The target is a bacterial ABM domain-containing protein, and the binder is a nanobody. The site lies along a helical stretch of the target and extends onto a neighboring strand, mixing nonpolar side chains with charged and polar ones.

Target sequence: MSKKVYCIAQFLPKPGQEQALFQVLQALEPNTLREDGCQQYIVTRHIPSPFAEGESFPIVFNEIWRDMASFEAHCQRTEIKSFFERYCLAEDGLAAKWNVCVYSDEPAQYERSPPPGLTLMQ

Starting nanobody: QLQLVESGGGLVQAGGSMRLSCAASGTVSIDVMGWHRQAPGKQRELVAKIDGRSTEYDDSVKGRFTISRDNTKNTVYLQMNSLKVEDTAVYYCAARYEKVGILLYWGQGTQVTVSS

Predicted starting complex, target first:
């Protein structure tokens, strides 16, 4: 069974371009949400909280994909490639920096012990 | 969009040699170029890649295949020597842009058939 893939795609806009970049990123949501295997795809802004003092890129996609294949198929879509070419690669683009990471929620190599007094039935 | 055009495939007898070429459109630096292959009923697998001056080969082709790159033409080559019937596959060129590593581009593929 394929494992869920969580993606955090982070963007630093060029000076003065935060709203424009956010709108372009948000415009990717409708077609992406229709992709086979897309379970979540929403662009968000970093917000302050006294309980969350960490630093973050200003704009972050929060994505969930059914499996690695669906994430990789997403990366091959013309609309997604065109976004990176036009707004990240091009010198007159809107993004100054970006960072795309994927994560697994599989308890990768840790084992959960049963509670005391619980016997596993066969 | 970056486009990759493969050439050089075809039919060859076992023990023979063949050279594949792949030209990338544009002048933008590309971090990694390489070759993958897909035999009928199998998953696409890496054959060889070149990243700057570093090369990597699948164990099944080491010593027989050589990848090389002409940066002035944005072209990668795969020299295939001592070909075996099990090398029969569709060979795909792959590339990534230097600035946007998530982008991975594929060529349309070229058939290589090794007859016994």
């Amino acid at each position: 069974m394929s494992k869920k893939v969580y993606c955090i795609a982070q963007f630093l806009p060029k000076p003065g371009q935060e709203q424009a970049l956010f709108q372009v990123l948000q415009a990717l949501e409708p077609n992406t949400l229709r992709e086979d295997g897309c379970q979540q795809y929403i662009v968000t802004r970093h917000i302050p909280s006294p309980f969350a003092e960490g630093e973050s890129f200003p704009i972050v996609f929060n994505e969930i994909w059914r499996d690695m294949a669906s994430f990789e198929a997403h990366c091959q879509r013309t609309e997604i490639k065109s976004f990176f070419e036009r707004y990240c690669l091009a010198e007159d683009g809107l993004a100054a920096k970006w960072n795309v990471c994927v994560y697994s929620d599989e308890p990768a190599q840790y084992e959960r012990s049963p509670p005391p007094g619980l016997t596993l039935m066969q | 969009q970056l486009q990759l055009v493969e050439s050089g495939g075809g039919l060859v007898q076992a023990g023979g040699s063949m050279r594949l070429s792949c030209a990338a459109s544009g002048t933008v630096s590309i971090d990694v170029m390489g070759w993958h292959r897909q035999a009928p009923g199998k998953q696409r697998e890496l054959v060889a890649k070149i990243d700057g001056r570093s090369t990597e080969y699948d164990d099944s082709v080491k010593g027989r295949f050589t990848i090389s790159r002409d940066n002035t033409k944005n072209t990668v080559y795969l020299q295939m020597n001592s070909l075996k019937v099990e090398d029969t596959a569709v060979y795909y060129c792959a590339a990534r842009y230097e600035k946007v590593g998530i982008l991975l581009y594929w060529g349309q593929g070229t058939q290589v058939t090794v007859s016994s």

All the structures and binding effects described here are computed predictions, and none has been measured at the bench. Residues are numbered sequentially along each chain, without an antibody numbering scheme.

The starting nanobody engages mostly through its third binding loop, CDR3. Its V100, I102 and L103 gather around target F84, while its Y97 rests on target L89. Binder K99 and L104 make backbone hydrogen bonds, and binder Y105 and the framework residue Q1 both lie against target K81. Each step makes one or more replacements in the best design so far.

Step 1 is L104A, which the calculation disfavors. The binder's leucine makes backbone hydrogen bonds to target Q76 and K81, and with alanine the nanobody can no longer be placed reliably. Alanine has the same backbone groups, so the larger side chain may help hold them in position.

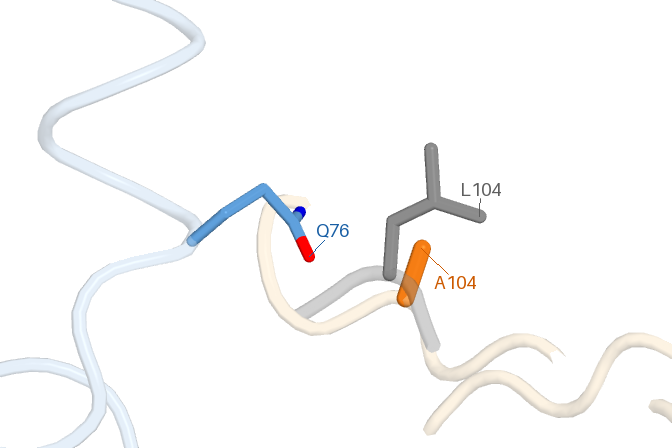
L104A beside target Q76, with the old side chain in gray, the new one in orange and the target in blue. These views use one predicted model apiece and draw its polar contacts as dashes; some don't hold up in repeat predictions, and the text doesn't count them.

In step 2, K99M+Y105N scores far below the start. Binder K99 has a backbone hydrogen bond to target W98, while Y105 lies against target K81 and hydrogen-bonds to E85. The variant's placement is uncertain. Asparagine may be too short to do the tyrosine's work, but the effects of the two replacements cannot be separated.

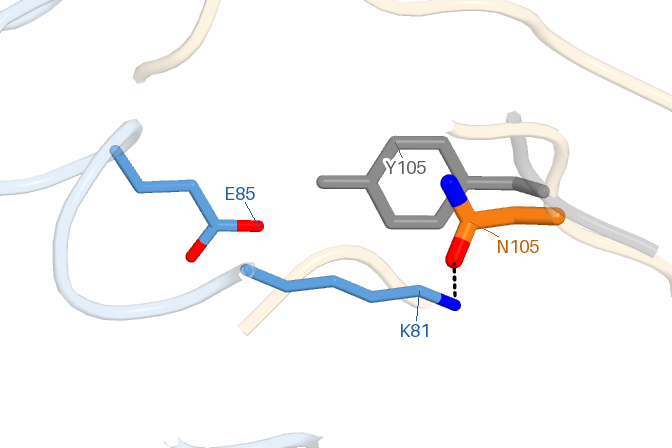
Y105N, shown with target K81 and E85.

Step 3 tries L103S, and computed binding drops sharply. Leucine sits against target K81 and F84, whereas the serine variant has no dependable bound arrangement. A small polar side chain is probably a poor partner for an aromatic ring and the hydrocarbon stem of a lysine.

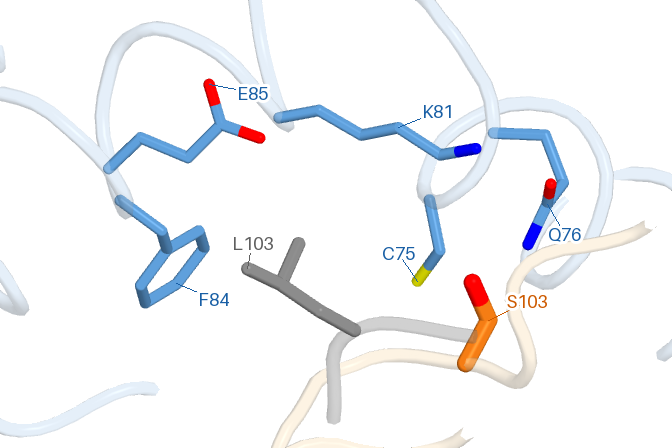
L103S laid onto the earlier design's pose, with target C75, Q76, K81, F84 and E85.

Step 4, L103F, is also expected to give a much weaker binder. Phenylalanine keeps the position nonpolar, yet the leucine's contacts with target K81 and F84 again give way to an uncertain complex. Together with serine, this suggests that size and shape matter here as well as hydrophobicity. The start remains the best design so far.

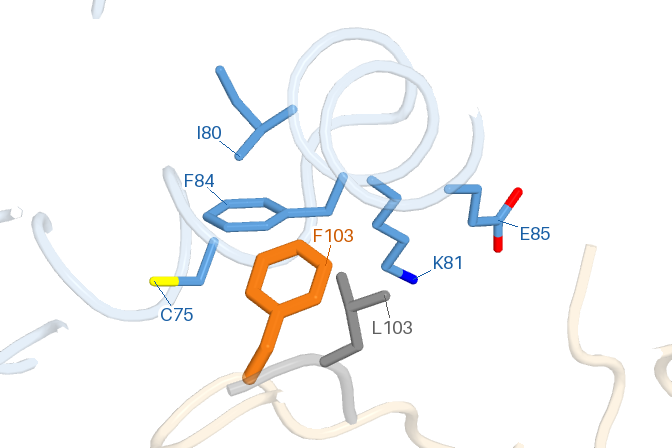
L103F among target C75, I80, K81, F84 and E85.

Step 5 makes I102F, which is favored by the calculation. Isoleucine touches target C75, F84 and V100, and phenylalanine keeps the contacts with target F84 and V100. Elsewhere, binder L103 now reaches target C75, binder K99 settles against target W98, and binder L2 gains a backbone hydrogen bond to target E85. The broad ring may suit this nonpolar patch and seat its neighbors better. I102F is carried forward.

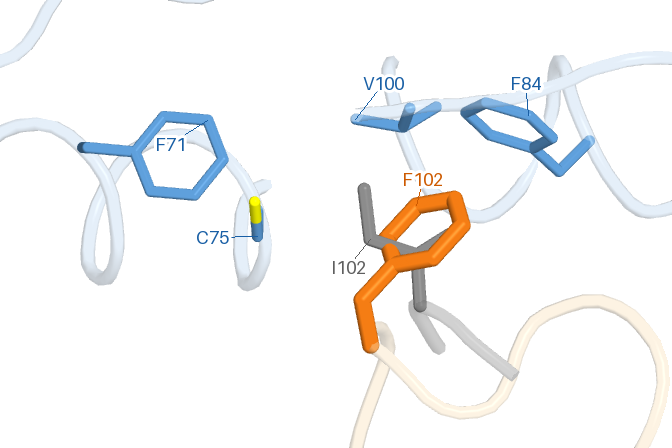
I102F with target F71, C75, F84 and V100.

With V28I+M33F in step 6, computed binding goes up. Both positions are in the first binding loop, CDR1. Binder residue 28 leans on target L89 before and after, and isoleucine offers it a little more nonpolar surface. Residue 33 has no consistent contact with the target in either form, so any effect there is probably indirect. This step cannot divide the credit, and both replacements are kept.

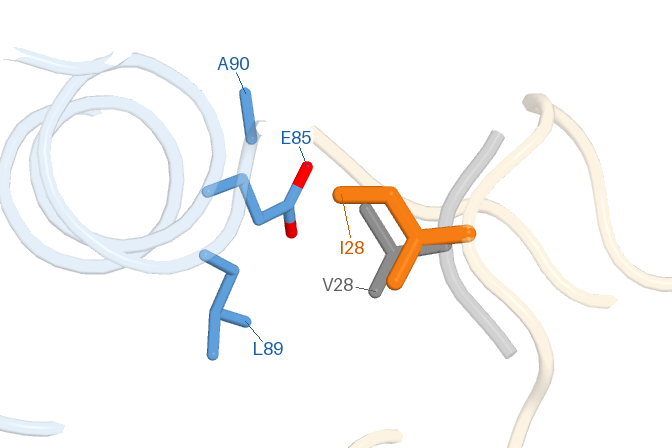
V28I near target E85, L89 and A90.

Step 7, F102I+L103F, scores far below the best design so far. Before the change, binder F102 covers target F84 and V100, and binder L103 touches target C75, K81 and F84. Afterward there is no trustworthy pose. The result agrees with steps 4 and 5, which separately favor leucine at 103 and phenylalanine at 102. Where the ring sits in the loop appears to matter.

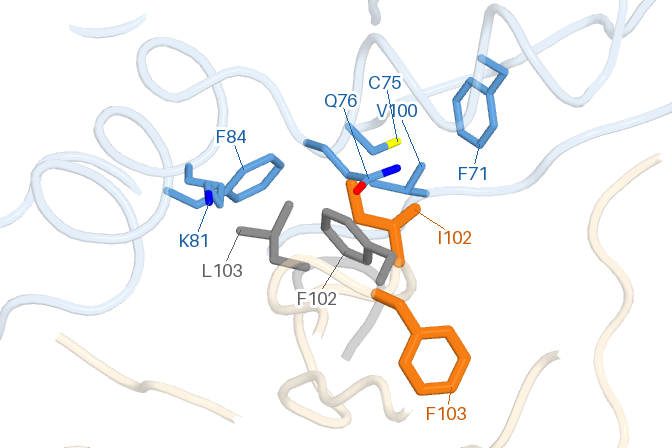
F102I+L103F with target F71, C75, Q76, K81, F84 and V100.

Step 8 introduces K99W, and the calculation strongly disfavors it. The binder's lysine lies against target W98 as well as making a backbone hydrogen bond to it. A second tryptophan might seem a natural stacking partner, but the prediction settles on no clear complex. Perhaps a slim, flexible chain fits beside target W98 where a rigid double ring cannot.

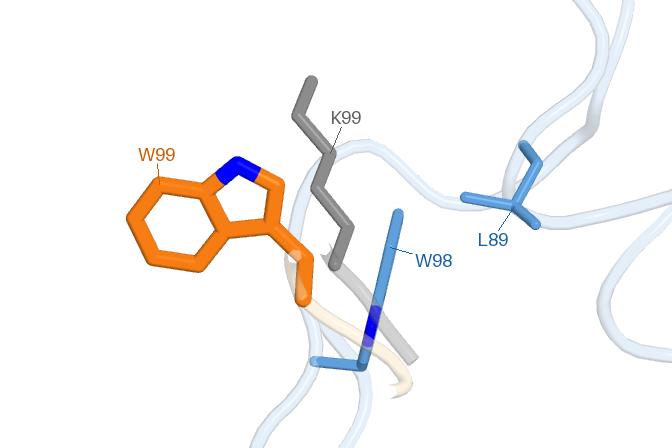
K99W next to target L89 and W98.

Step 9 brings G101P, and this variant is expected to be a stronger binder. Neither glycine nor proline holds a contact with the target at this CDR3 position. Its neighbors gain, however: binder F102 now touches target C75, and binder L104 rests against target Q76. Proline restricts the backbone where glycine leaves it free, so it may steady the loop in a shape that fits the site. G101P joins the best design so far.

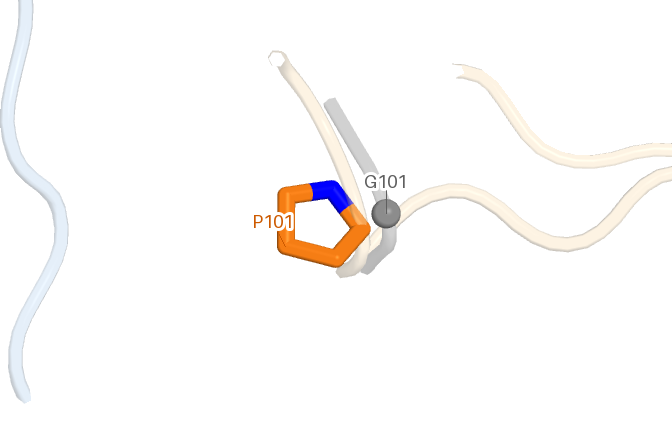
G101P, with no target residue close enough to be drawn.

In step 10, F33M restores the starting methionine, and computed binding goes down. Neither side chain engages the target steadily. Even so, binder L104 stops resting against target Q76, and binder Q1 loses a hydrogen bond it has been making to target T78, while picking up contact with E85. This isolates part of step 6 and shows that F33 helps in the present design, possibly by supporting CDR3 from within the nanobody. Phenylalanine stays.

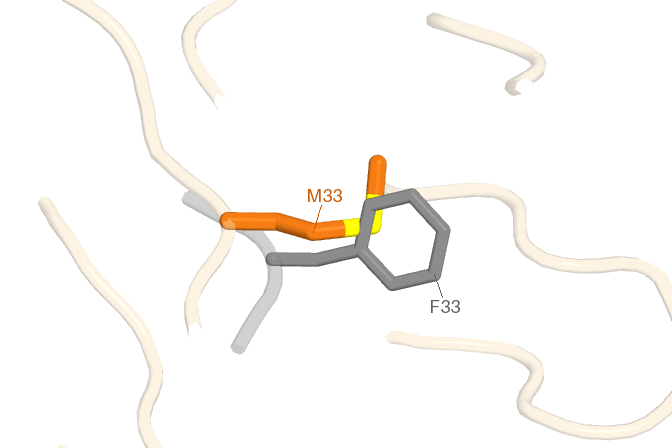
F33M, with no target residue within drawing range.

Step 11 is R53G, which scores about level with the best design so far. The position is in the second binding loop, CDR2, and makes no lasting contact with the target as either arginine or glycine. That probably explains why losing a long, charged side chain matters so little. The design keeps R53.

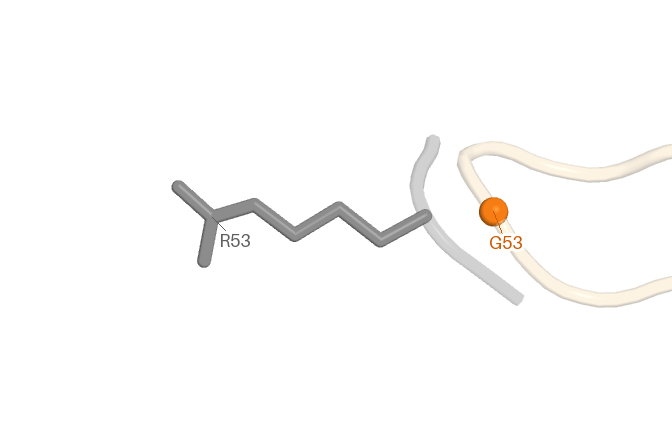
R53G, with no target residue near enough to appear.

Step 12 combines Y97P+L103I and is heavily disfavored by the calculation. Proline loses the contact that the binder's tyrosine makes with target L89. Isoleucine at 103 still meets target K81 and F84 but no longer C75, and binder Q1 loses its hold on target T78 and K81. Proline may distort the start of CDR3, or isoleucine's branching close to the backbone may fit poorly. Either or both could be responsible.

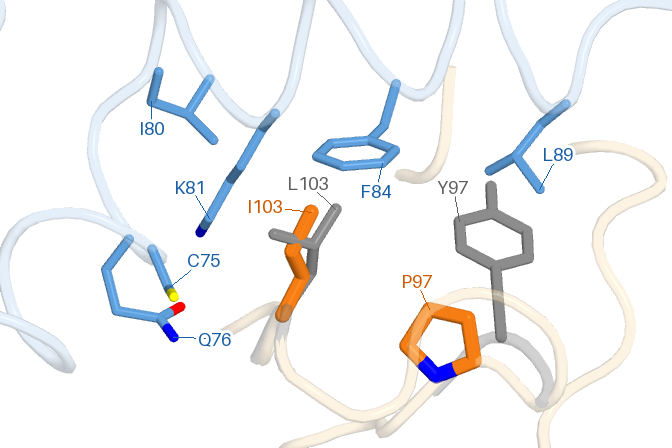
Y97P+L103I with target C75, Q76, I80, K81, F84 and L89.

For step 13, V100T+L103W, computed binding falls steeply. Binder V100 is tucked against target F84, L89 and W98, and binder L103 against target C75, K81 and F84. The variant cannot be positioned with any certainty. Threonine brings a hydroxyl into nonpolar surroundings and tryptophan adds considerable bulk. Both are plausible costs, though neither is tested alone.

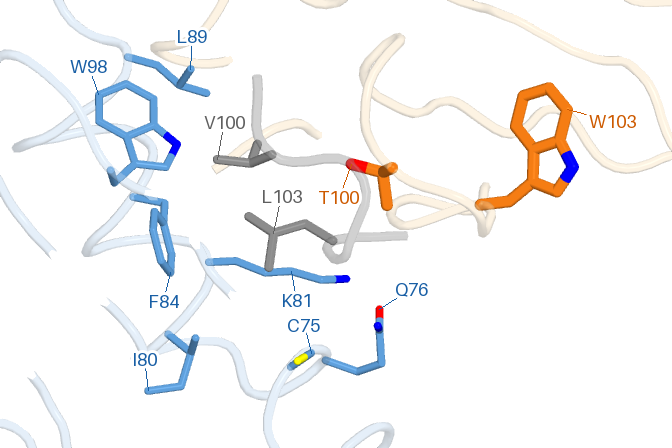
V100T+L103W laid onto the earlier design's pose, with target residues including C75, K81, F84, L89 and W98.

Step 14 tests Y105Q, and the result is expected to be a far weaker binder. Tyrosine lies along target K81 and hydrogen-bonds to E85, while glutamine offers only a hydrogen bond to K81. The nanobody shifts: its Q1 leaves target T78 and K81 for E85, and its K49 forms a hydrogen bond to the backbone of target Q122. These new contacts do not make up the loss, which suggests that tyrosine's pairing of a flat ring with a polar tip helps set the orientation.

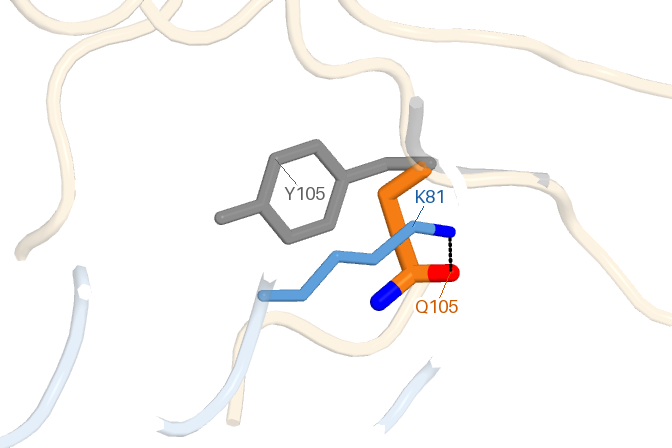
Y105Q beside target K81, with the old binder laid onto the new pose.

Step 15, L104W, scores far below the best design so far. Tryptophan keeps the backbone hydrogen bond to target K81 but loses both the bond and the packing that leucine has with Q76. Binder F102 trades target C75 for W98, and binder Q1 gives up target T78 for a backbone hydrogen bond to E85. The bulky ring seems to unsettle the loop. Since alanine is also disfavored, a medium-sized side chain may fit best.

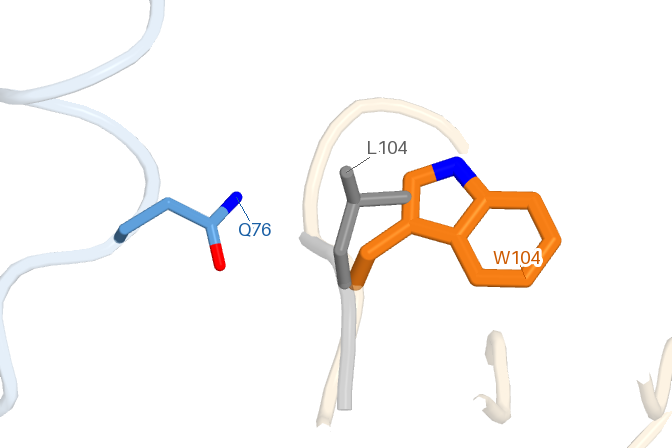
L104W alongside target Q76.

Step 16 pairs Y97L+Y105I, which the calculation disfavors by a wide margin. The binder's Y97 contacts target L89, and its Y105 contacts target K81 and E85. Without them, no reliable complex emerges. Isoleucine cannot supply a side-chain hydrogen bond to target E85, so the result is consistent with step 14, although the share due to Y97L is unknown.

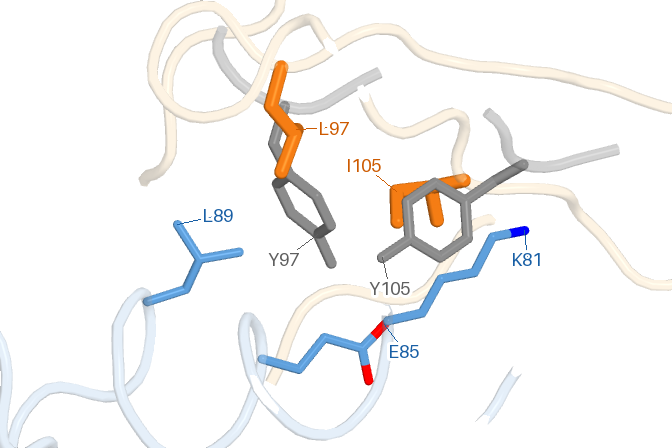
Y97L+Y105I with target K81, E85 and L89.

The best design overall is the one from step 9, carrying V28I+M33F+G101P+I102F. It scores far above the start, and its interface is predicted with confidence.

Final nanobody: QLQLVESGGGLVQAGGSMRLSCAASGTISIDVFGWHRQAPGKQRELVAKIDGRSTEYDDSVKGRFTISRDNTKNTVYLQMNSLKVEDTAVYYCAARYEKVPFLLYWGQGTQVTVSS

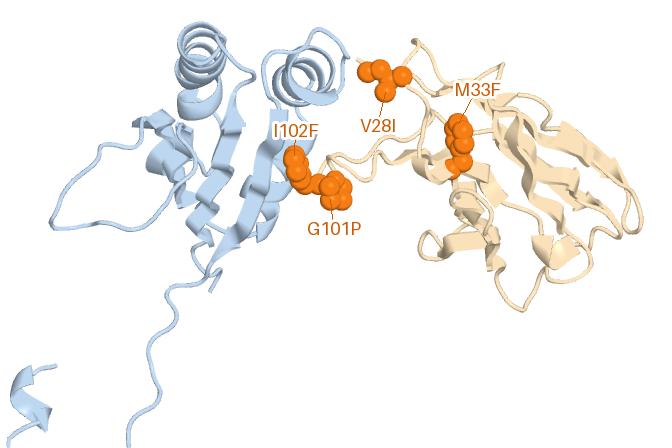
The whole final complex, with the target in pale blue, the binder in pale orange and the side chains that differ from the start as orange spheres.

Against this target, the predictions favor a CDR3 that fits closely around target F84. That means valine at binder position 100, the aromatic ring of phenylalanine at 102 and leucine at 103. Position 103 looks especially selective: serine and phenylalanine are each strongly disfavored, as are the paired replacements containing isoleucine or tryptophan. The case for binder V100 rests mainly on its contacts, since it is never changed alone.

Around that nonpolar center, the calculation prefers lysine at binder 99 beside target W98, leucine at 104 with its backbone bonded to target Q76 and K81, and tyrosine at 105 bridging target K81 and E85. Binder Y97 and I28 cover target L89, though their individual value is untested. Proline at 101 and phenylalanine at 33 raise computed binding without steadily touching the target, probably by shaping the nanobody itself.

The predictions argue against tryptophan at binder 99 or 104, against shrinking the leucines at 103 and 104, and against giving up the tyrosine at 105. Added bulk is favored at 102 and strongly disfavored one residue along, so each side chain has to be sized for its own part of the site.